Biochemist: This site mixes greasy side chains with acidic groups and exposed loop backbone, so a binder has to cover hydrophobic surface without stranding polar atoms. The target is a gamma-glutamylcyclotransferase family protein from Kiloniella, and the binder is a 71-residue minibinder.

Target sequence: MPEKNTHDTTLPLFFFGSLMDQDVLEIVLGRSIDIQHFKQGVLLGYQCEREAKESYPVLIPSPGKQADVLIAETLSSDDIDRILFYETGEYDFVRFTLQKNGQEIAALGFATGEGIASSGQKWHLNIWQKKDKAVFLPLAKRFMEAYGKMTLPEALRLWDELVLEYDQDRTETGSSLAC

Starting binder: MSEFLRRAARYLRAFIMLAGNGLSAEGIEELLDEVDRAETPEELLRVIEKFRERSGRVPRYLERALRREAR

The two are predicted to dock like this:
Amino acid sequence: MPEKNTHDTTLPLFFFGSLMDQDVLEIVLGRSIDIQHFKQGVLLGYQCEREAKESYPVLIPSPGKQADVLIAETLSSDDIDRILFYETGEYDFVRFTLQKNGQEIAALGFATGEGIASSGQKWHLNIWQKKDKAVFLPLAKRFMEAYGKMTLPEALRLWDELVLEYDQDRTETGSSLAC
Amino acid sequence: MSEFLRRAARYLRAFIMLAGNGLSAEGIEELLDEVDRAETPEELLRVIEKFRERSGRVPRYLERALRREAR
Repeated sequence: MPEKNTHDTTLPLFFFGSLMDQDVLEIVLGRSIDIQHFKQGVLLGYQCEREAKESYPVLIPSPGKQADVLIAETLSSDDIDRILFYETGEYDFVRFTLQKNGQEIAALGFATGEGIASSGQKWHLNIWQKKDKAVFLPLAKRFMEAYGKMTLPEALRLWDELVLEYDQDRTETGSSLAC
Repeated sequence: MSEFLRRAARYLRAFIMLAGNGLSAEGIEELLDEVDRAETPEELLRVIEKFRERSGRVPRYLERALRREAR
């Protein structure tokens, strides 16, 4: 963190993919939420694009473009644990500068891995909700039922098995848990 | 144990940055450097304990998972 704050050094987390969907977020957090109480923000200089072969988004540096994000500022320690369990340590979290209500804030977001290829097509939450959510939601539910019951190594194997079962029933690969 | 440990380290780095209320930027950076140098579950558990002592918070599932791997 390059700048010091005399109050608090914690950063909010932002989402740019499936966690912006209320049903997904409720599954992950294990509680009812009102997504309207989360803040909206903008990530300037990036575009949210569909990964070349998957249904999930990737953030692509794109001067002059922007991505809409959902900002989570009031997560409990248990909420954070659940989100990090859901991510299984698959991705690094890195600092970004967001615009929130016209002001710059620092926030953490997921950095996708090396060699990620964009399809060049914008990723849209509403399109994902129409085309991919119905298959994704049951997988996310099954995965999050392991929270509190499995260790991290067991959960990683479970996710791999769930994805494999899904791929056997599809012509395309399934959604990533990241984002 | 390199893949498991890598994932656990990423988890812990994120937890420290999201839940490190009251720590200075230097204090956070010190803990993150220790996470990056860790080569065993025991070493990550020591970082978790330092973080608990300084912040009052603990990543409960990660701690449990690391203890099972450390035996």

Structural biologist: Every structure and binding effect here is computed, not measured. The binder's first helix lies across target L13, I80, L84, F93 and L108, while its fourth meets D81 and the stretch from Y147 to P153. Each trial alters the incumbent, the best design so far.

Biochemist: What is your verdict on Y61R in the binder's fourth helix?

Structural biologist: Strongly unfavourable; predicted binding plunges. Y61 rests against target Y147 and G148 and hydrogen-bonds to the G148 backbone. Arginine yields no reliable docking, so I can only infer that this spot dislikes a charge.

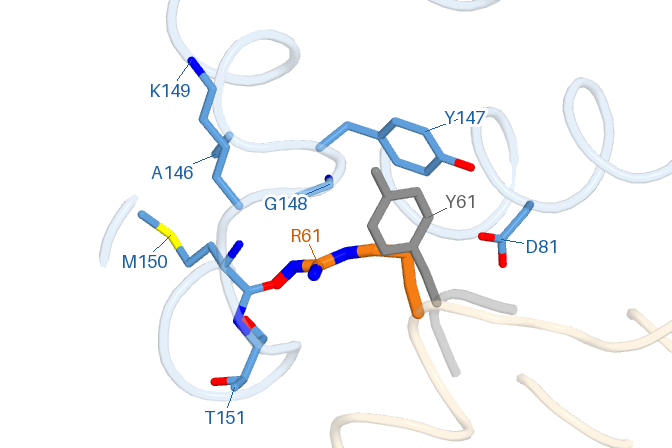
Y61R near target D81, Y147 and G148, with the old side chain gray, the new one orange and target residues blue. These views use one predicted model apiece and draw its polar contacts as dashes; the text counts only contacts that most of the models share.

Biochemist: Would R7K with L18F, both in the first helix, loosen the grip?

Structural biologist: Yes, the predicted grip is far looser. Binder R7 hydrogen-bonds to target T88 and forms a salt bridge with E90, while binder L18 nestles among L13, I80 and L108. Lysine lacks arginine's spread of donors and phenylalanine may crowd its neighbours, but with no dependable pose I cannot blame either alone.

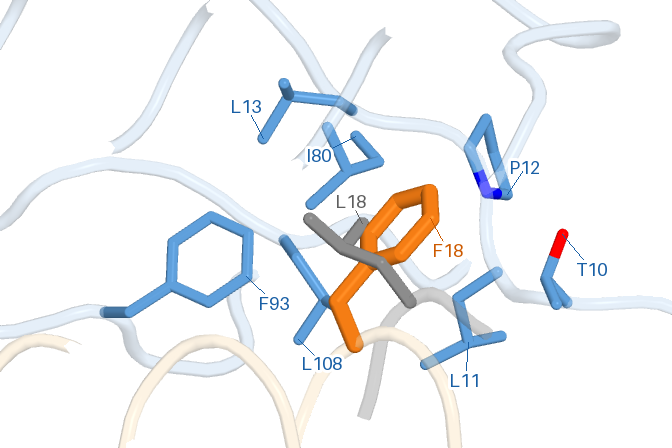
L18F among target L13, I80, F93 and L108.

Biochemist: Is L23F, in a binder loop, an upgrade?

Structural biologist: More of a predicted sidegrade. L23 hydrogen-bonds to target T9 through its backbone, and phenylalanine only grazes T9. This side chain seems to matter little, so leucine stays.

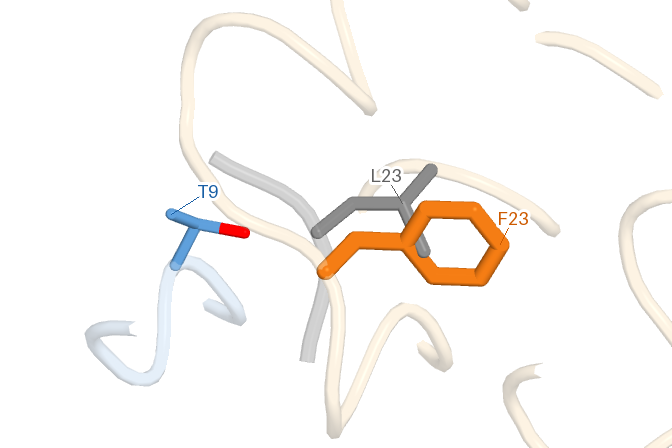
L23F beside target T9.

Biochemist: Would A14S in the first helix be expected to raise or lower binding?

Structural biologist: Lower it, most likely. Serine touches target L84 and F93 as alanine does, but presumably pays for putting a hydroxyl in greasy surroundings. Binder R7 also loses its contact with G89 and a hydrogen bond to T88.

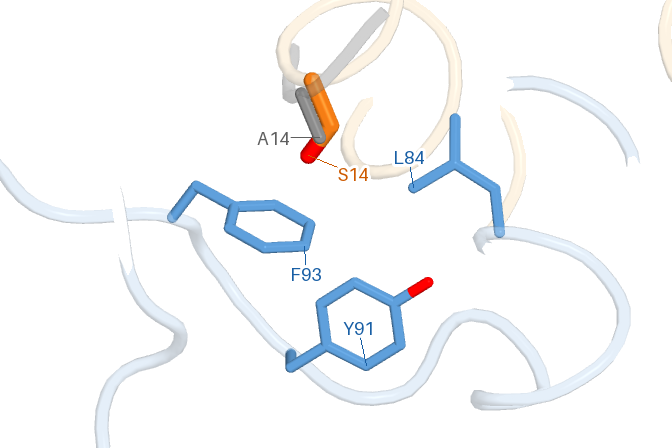
A14S near target L84, Y91 and F93.

Biochemist: If the binder carried G20Y and V58N in its loops, would binding get stronger?

Structural biologist: No, it is predicted to weaken. Tyrosine, like glycine, only skims target T10, and asparagine brushes S77 where valine makes no lasting contact. Binder L23 loses its bond to T9. Altered loop shape could be responsible, through either substitution.

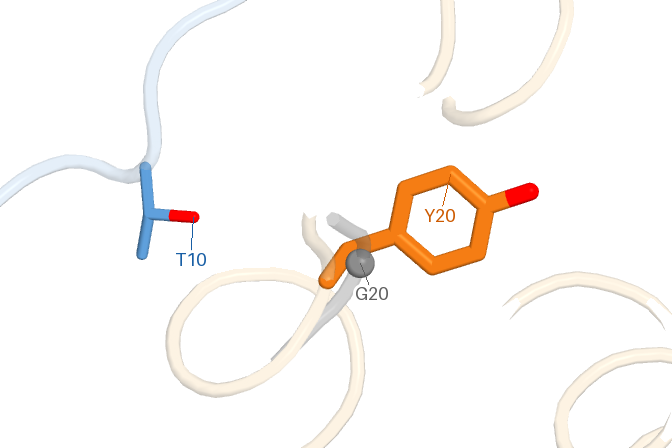
G20Y beside target T10.

Biochemist: How do you judge L62F in the fourth helix?

Structural biologist: Favourable; predicted binding goes up, and this becomes the incumbent. Leucine hardly reaches target L152, and phenylalanine hardly reaches D81. The gains lie elsewhere: binder Y11 meets F85, R68 hydrogen-bonds to the K149 backbone, and E69 to T151. I infer that the larger ring helps seat the binder's helices.

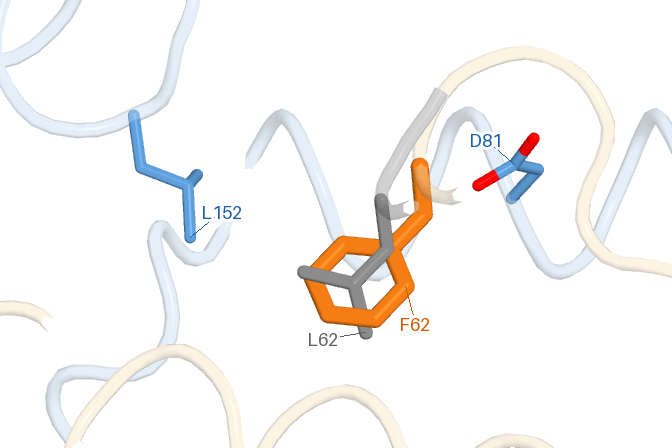
L62F near target D81 and L152.

Biochemist: Would a variant with R7Q and M17L in the first helix lose grip?

Structural biologist: Yes, the modelled grip loosens. Glutamine gives up arginine's hydrogen bonds to target T88, and leucine keeps methionine's contact with L108 but misses F93. Both are shorter, so lost reach is plausible at either position.

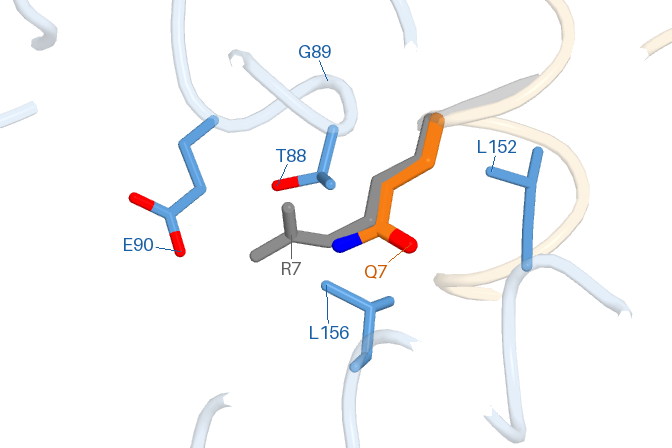
R7Q near target T88, G89, E90 and L156.

Biochemist: Is M17F with Y61K an upgrade?

Structural biologist: No, a severe predicted downgrade, with no trustworthy placement. Binder M17 lies against target F93 and L108, and Y61 now contacts D81, F85, Y147, G148 and M150. Another positive charge at 61 recalls Y61R, though the rigid ring at 17 could also be at fault.

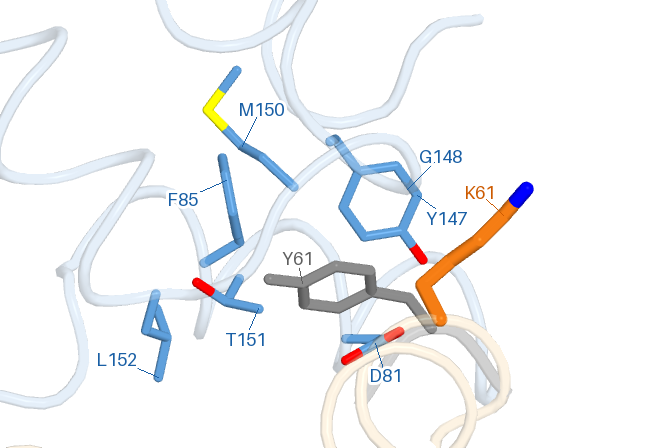
Y61K near target D81, F85, Y147 and M150.

Biochemist: Should A19I in the first helix raise or lower binding?

Structural biologist: Lower it sharply, by prediction. Alanine is at the very edge of target T10 and I80, whereas isoleucine presses against S77 and I80. Yet binder M17 loses F93, and Y61 loses F85 and its hydrogen bond to the M150 backbone. The added bulk may lever the binder out of position.

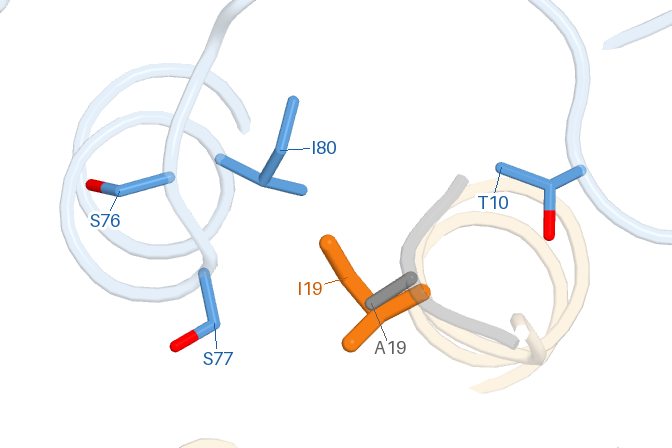
A19I near target T10, S77 and I80.

Biochemist: Would R60E in the fourth helix strengthen binding?

Structural biologist: Yes, it is predicted to, and it joins L62F in the incumbent. Either residue hydrogen-bonds to target D81 through its backbone. Binder F62 now does so too and Y11 leans against D81, though E69 loses P153. Glutamate has no evident partner, so the contacts don't explain why the charge reversal helps.

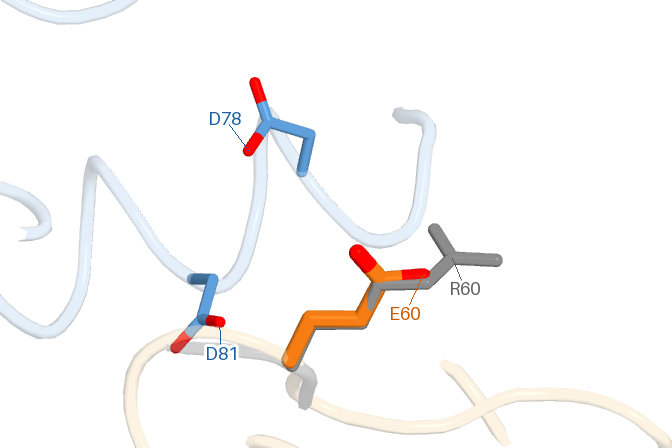
R60E near target D78 and D81.

Biochemist: What verdict does Y61F get?

Structural biologist: Very unfavourable; computed binding drops steeply. Phenylalanine still meets target F85, Y147 and G148, but has no hydroxyl for the M150 backbone, and binder F62 loses its bond to D81. Perhaps a ring fits here only when anchored by that hydroxyl.

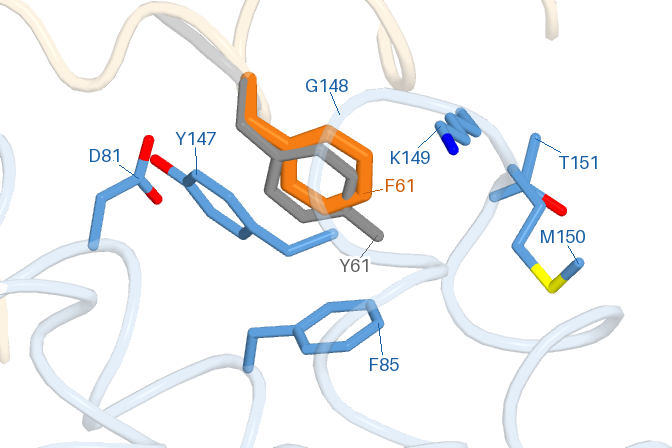
Y61F near target F85, Y147, G148 and M150.

Biochemist: With R7K and the loop substitution R57G, would the grip slacken?

Structural biologist: Yes, drastically in the prediction, which settles on no convincing complex. Binder R7's links to target T88 and E90 are at stake again, and glycine cannot reproduce R57's hydrogen bonds to S77 and the L75 backbone. Lysine at 7 is suspect, but never appears alone.

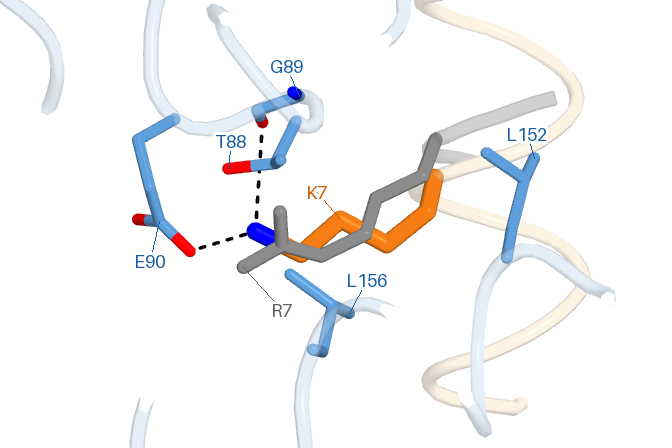
R7K near target T88, G89 and E90.

Biochemist: Does F62D count as an upgrade?

Structural biologist: No, a large predicted downgrade. Aspartate loses the backbone hydrogen bond to target D81, and binder Y61 shifts from D81 towards T151 and L152. Repulsion from D81 or lost hydrophobic support could be the cause; the latter also fits phenylalanine outdoing leucine.

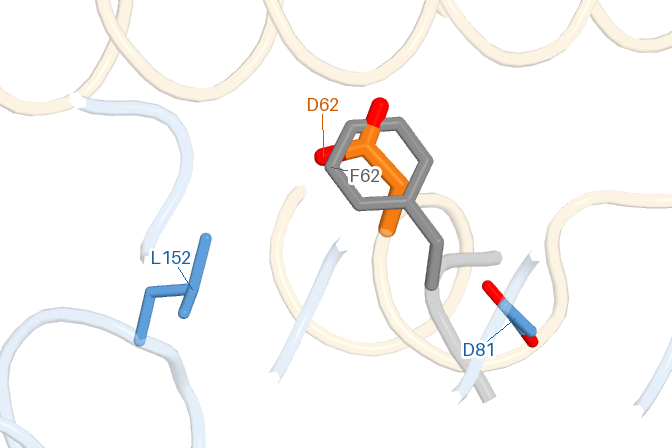
F62D near target D81 and L152.

Biochemist: Which way would Y11M with R68E be expected to move binding?

Structural biologist: Down, most likely. In the first helix, methionine keeps target L84 but forfeits tyrosine's hydrogen bonds to D81. In the fourth, glutamate still touches T151 but loses arginine's bond to the K149 backbone and its salt bridge with E154. Either loss could matter.

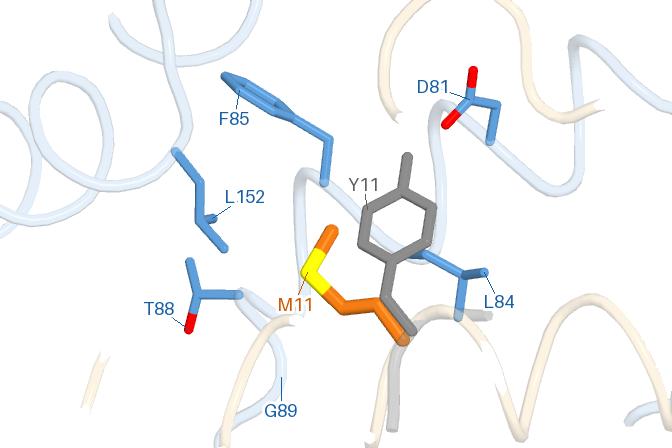
Y11M near target D81, L84 and G89.

Biochemist: If the binder carried F4Y and Y61M, would it bind more strongly?

Structural biologist: Yes, predicted binding strengthens, and both enter the incumbent. In the first helix, Y4 keeps phenylalanine's contact with target P153 and adds L156. M61 retains Y147, G148 and the backbone bond to D81, but loses F85 and the M150 bond. Binder R10 gains G89. Neither substitution can take sole credit, but the hydroxyl at 61 is evidently dispensable with this flexible, uncharged replacement.

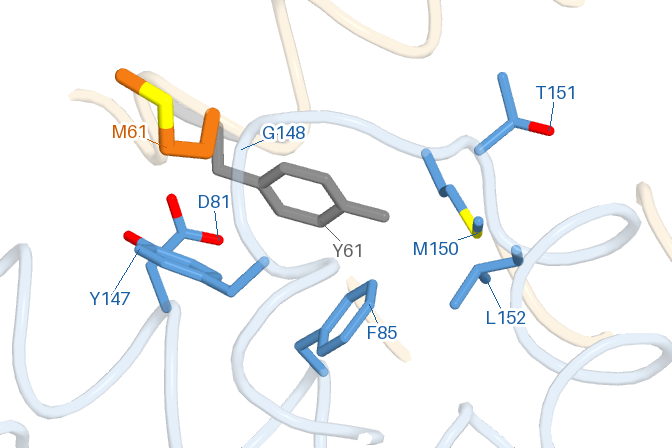
Y61M near target D81, Y147, G148 and M150.

Biochemist: And your verdict on M61F?

Structural biologist: Strongly unfavourable; predicted binding falls a long way. Phenylalanine makes the same contacts with target D81, Y147 and G148, while binder E60 loses its backbone bond to D81. That hardly explains so large a drop, but as with Y61F, a rigid, unanchored ring may displace the neighbouring backbone.

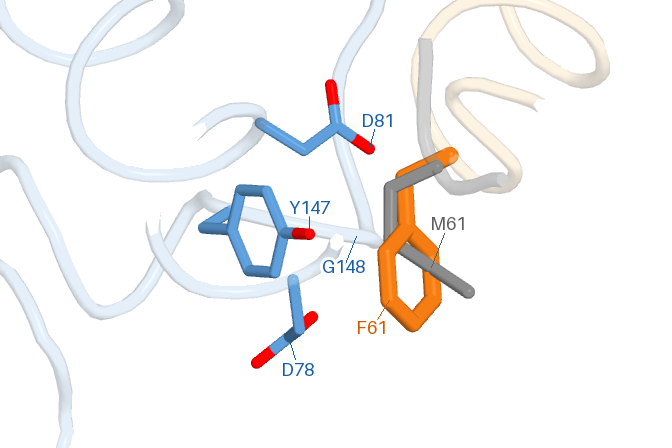
M61F near target D81, Y147 and G148.

Biochemist: Which design comes out best overall?

Structural biologist: The one carrying F4Y, R60E, Y61M and L62F. Its interface is confidently modelled, and it is predicted to bind far better than the start.

Final binder: MSEYLRRAARYLRAFIMLAGNGLSAEGIEELLDEVDRAETPEELLRVIEKFRERSGRVPEMFERALRREAR

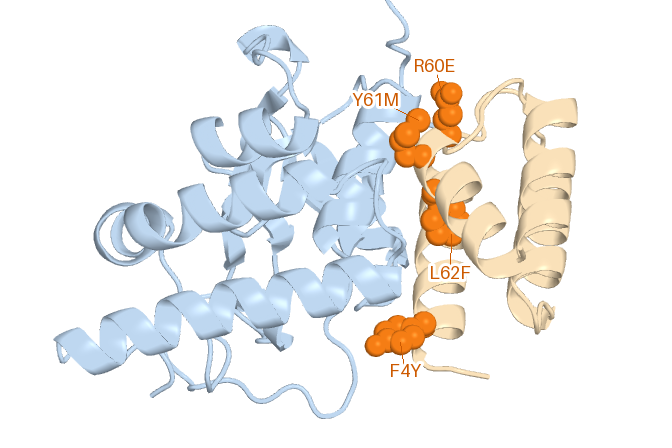
The final complex, with the target pale blue, the binder pale orange and side chains that differ from the start as orange spheres.

Biochemist: So what does this target want from a binder?

Structural biologist: The predictions favour a first helix that covers target I80, L84, F93 and L108 with binder A14, F15, M17 and L18. Keep 14 and 19 small, avoiding serine at the former and isoleucine at the latter. Around that patch, they favour an aromatic at 4 against P153, arginines at 7 and 10 for the T88 to D92 loop, tyrosine at 11 for D81, and arginine at 68 for the K149 backbone. The support for those comes from contacts and paired substitutions, so it is less certain.

In the fourth helix, they favour backbone hydrogen bonds from binder 60 through 62 to target D81. That stretch does best with glutamate at 60, methionine at 61 alongside Y4, and phenylalanine at 62. Tyrosine also serves at 61, but avoid phenylalanine or a positive charge there, and aspartate at 62.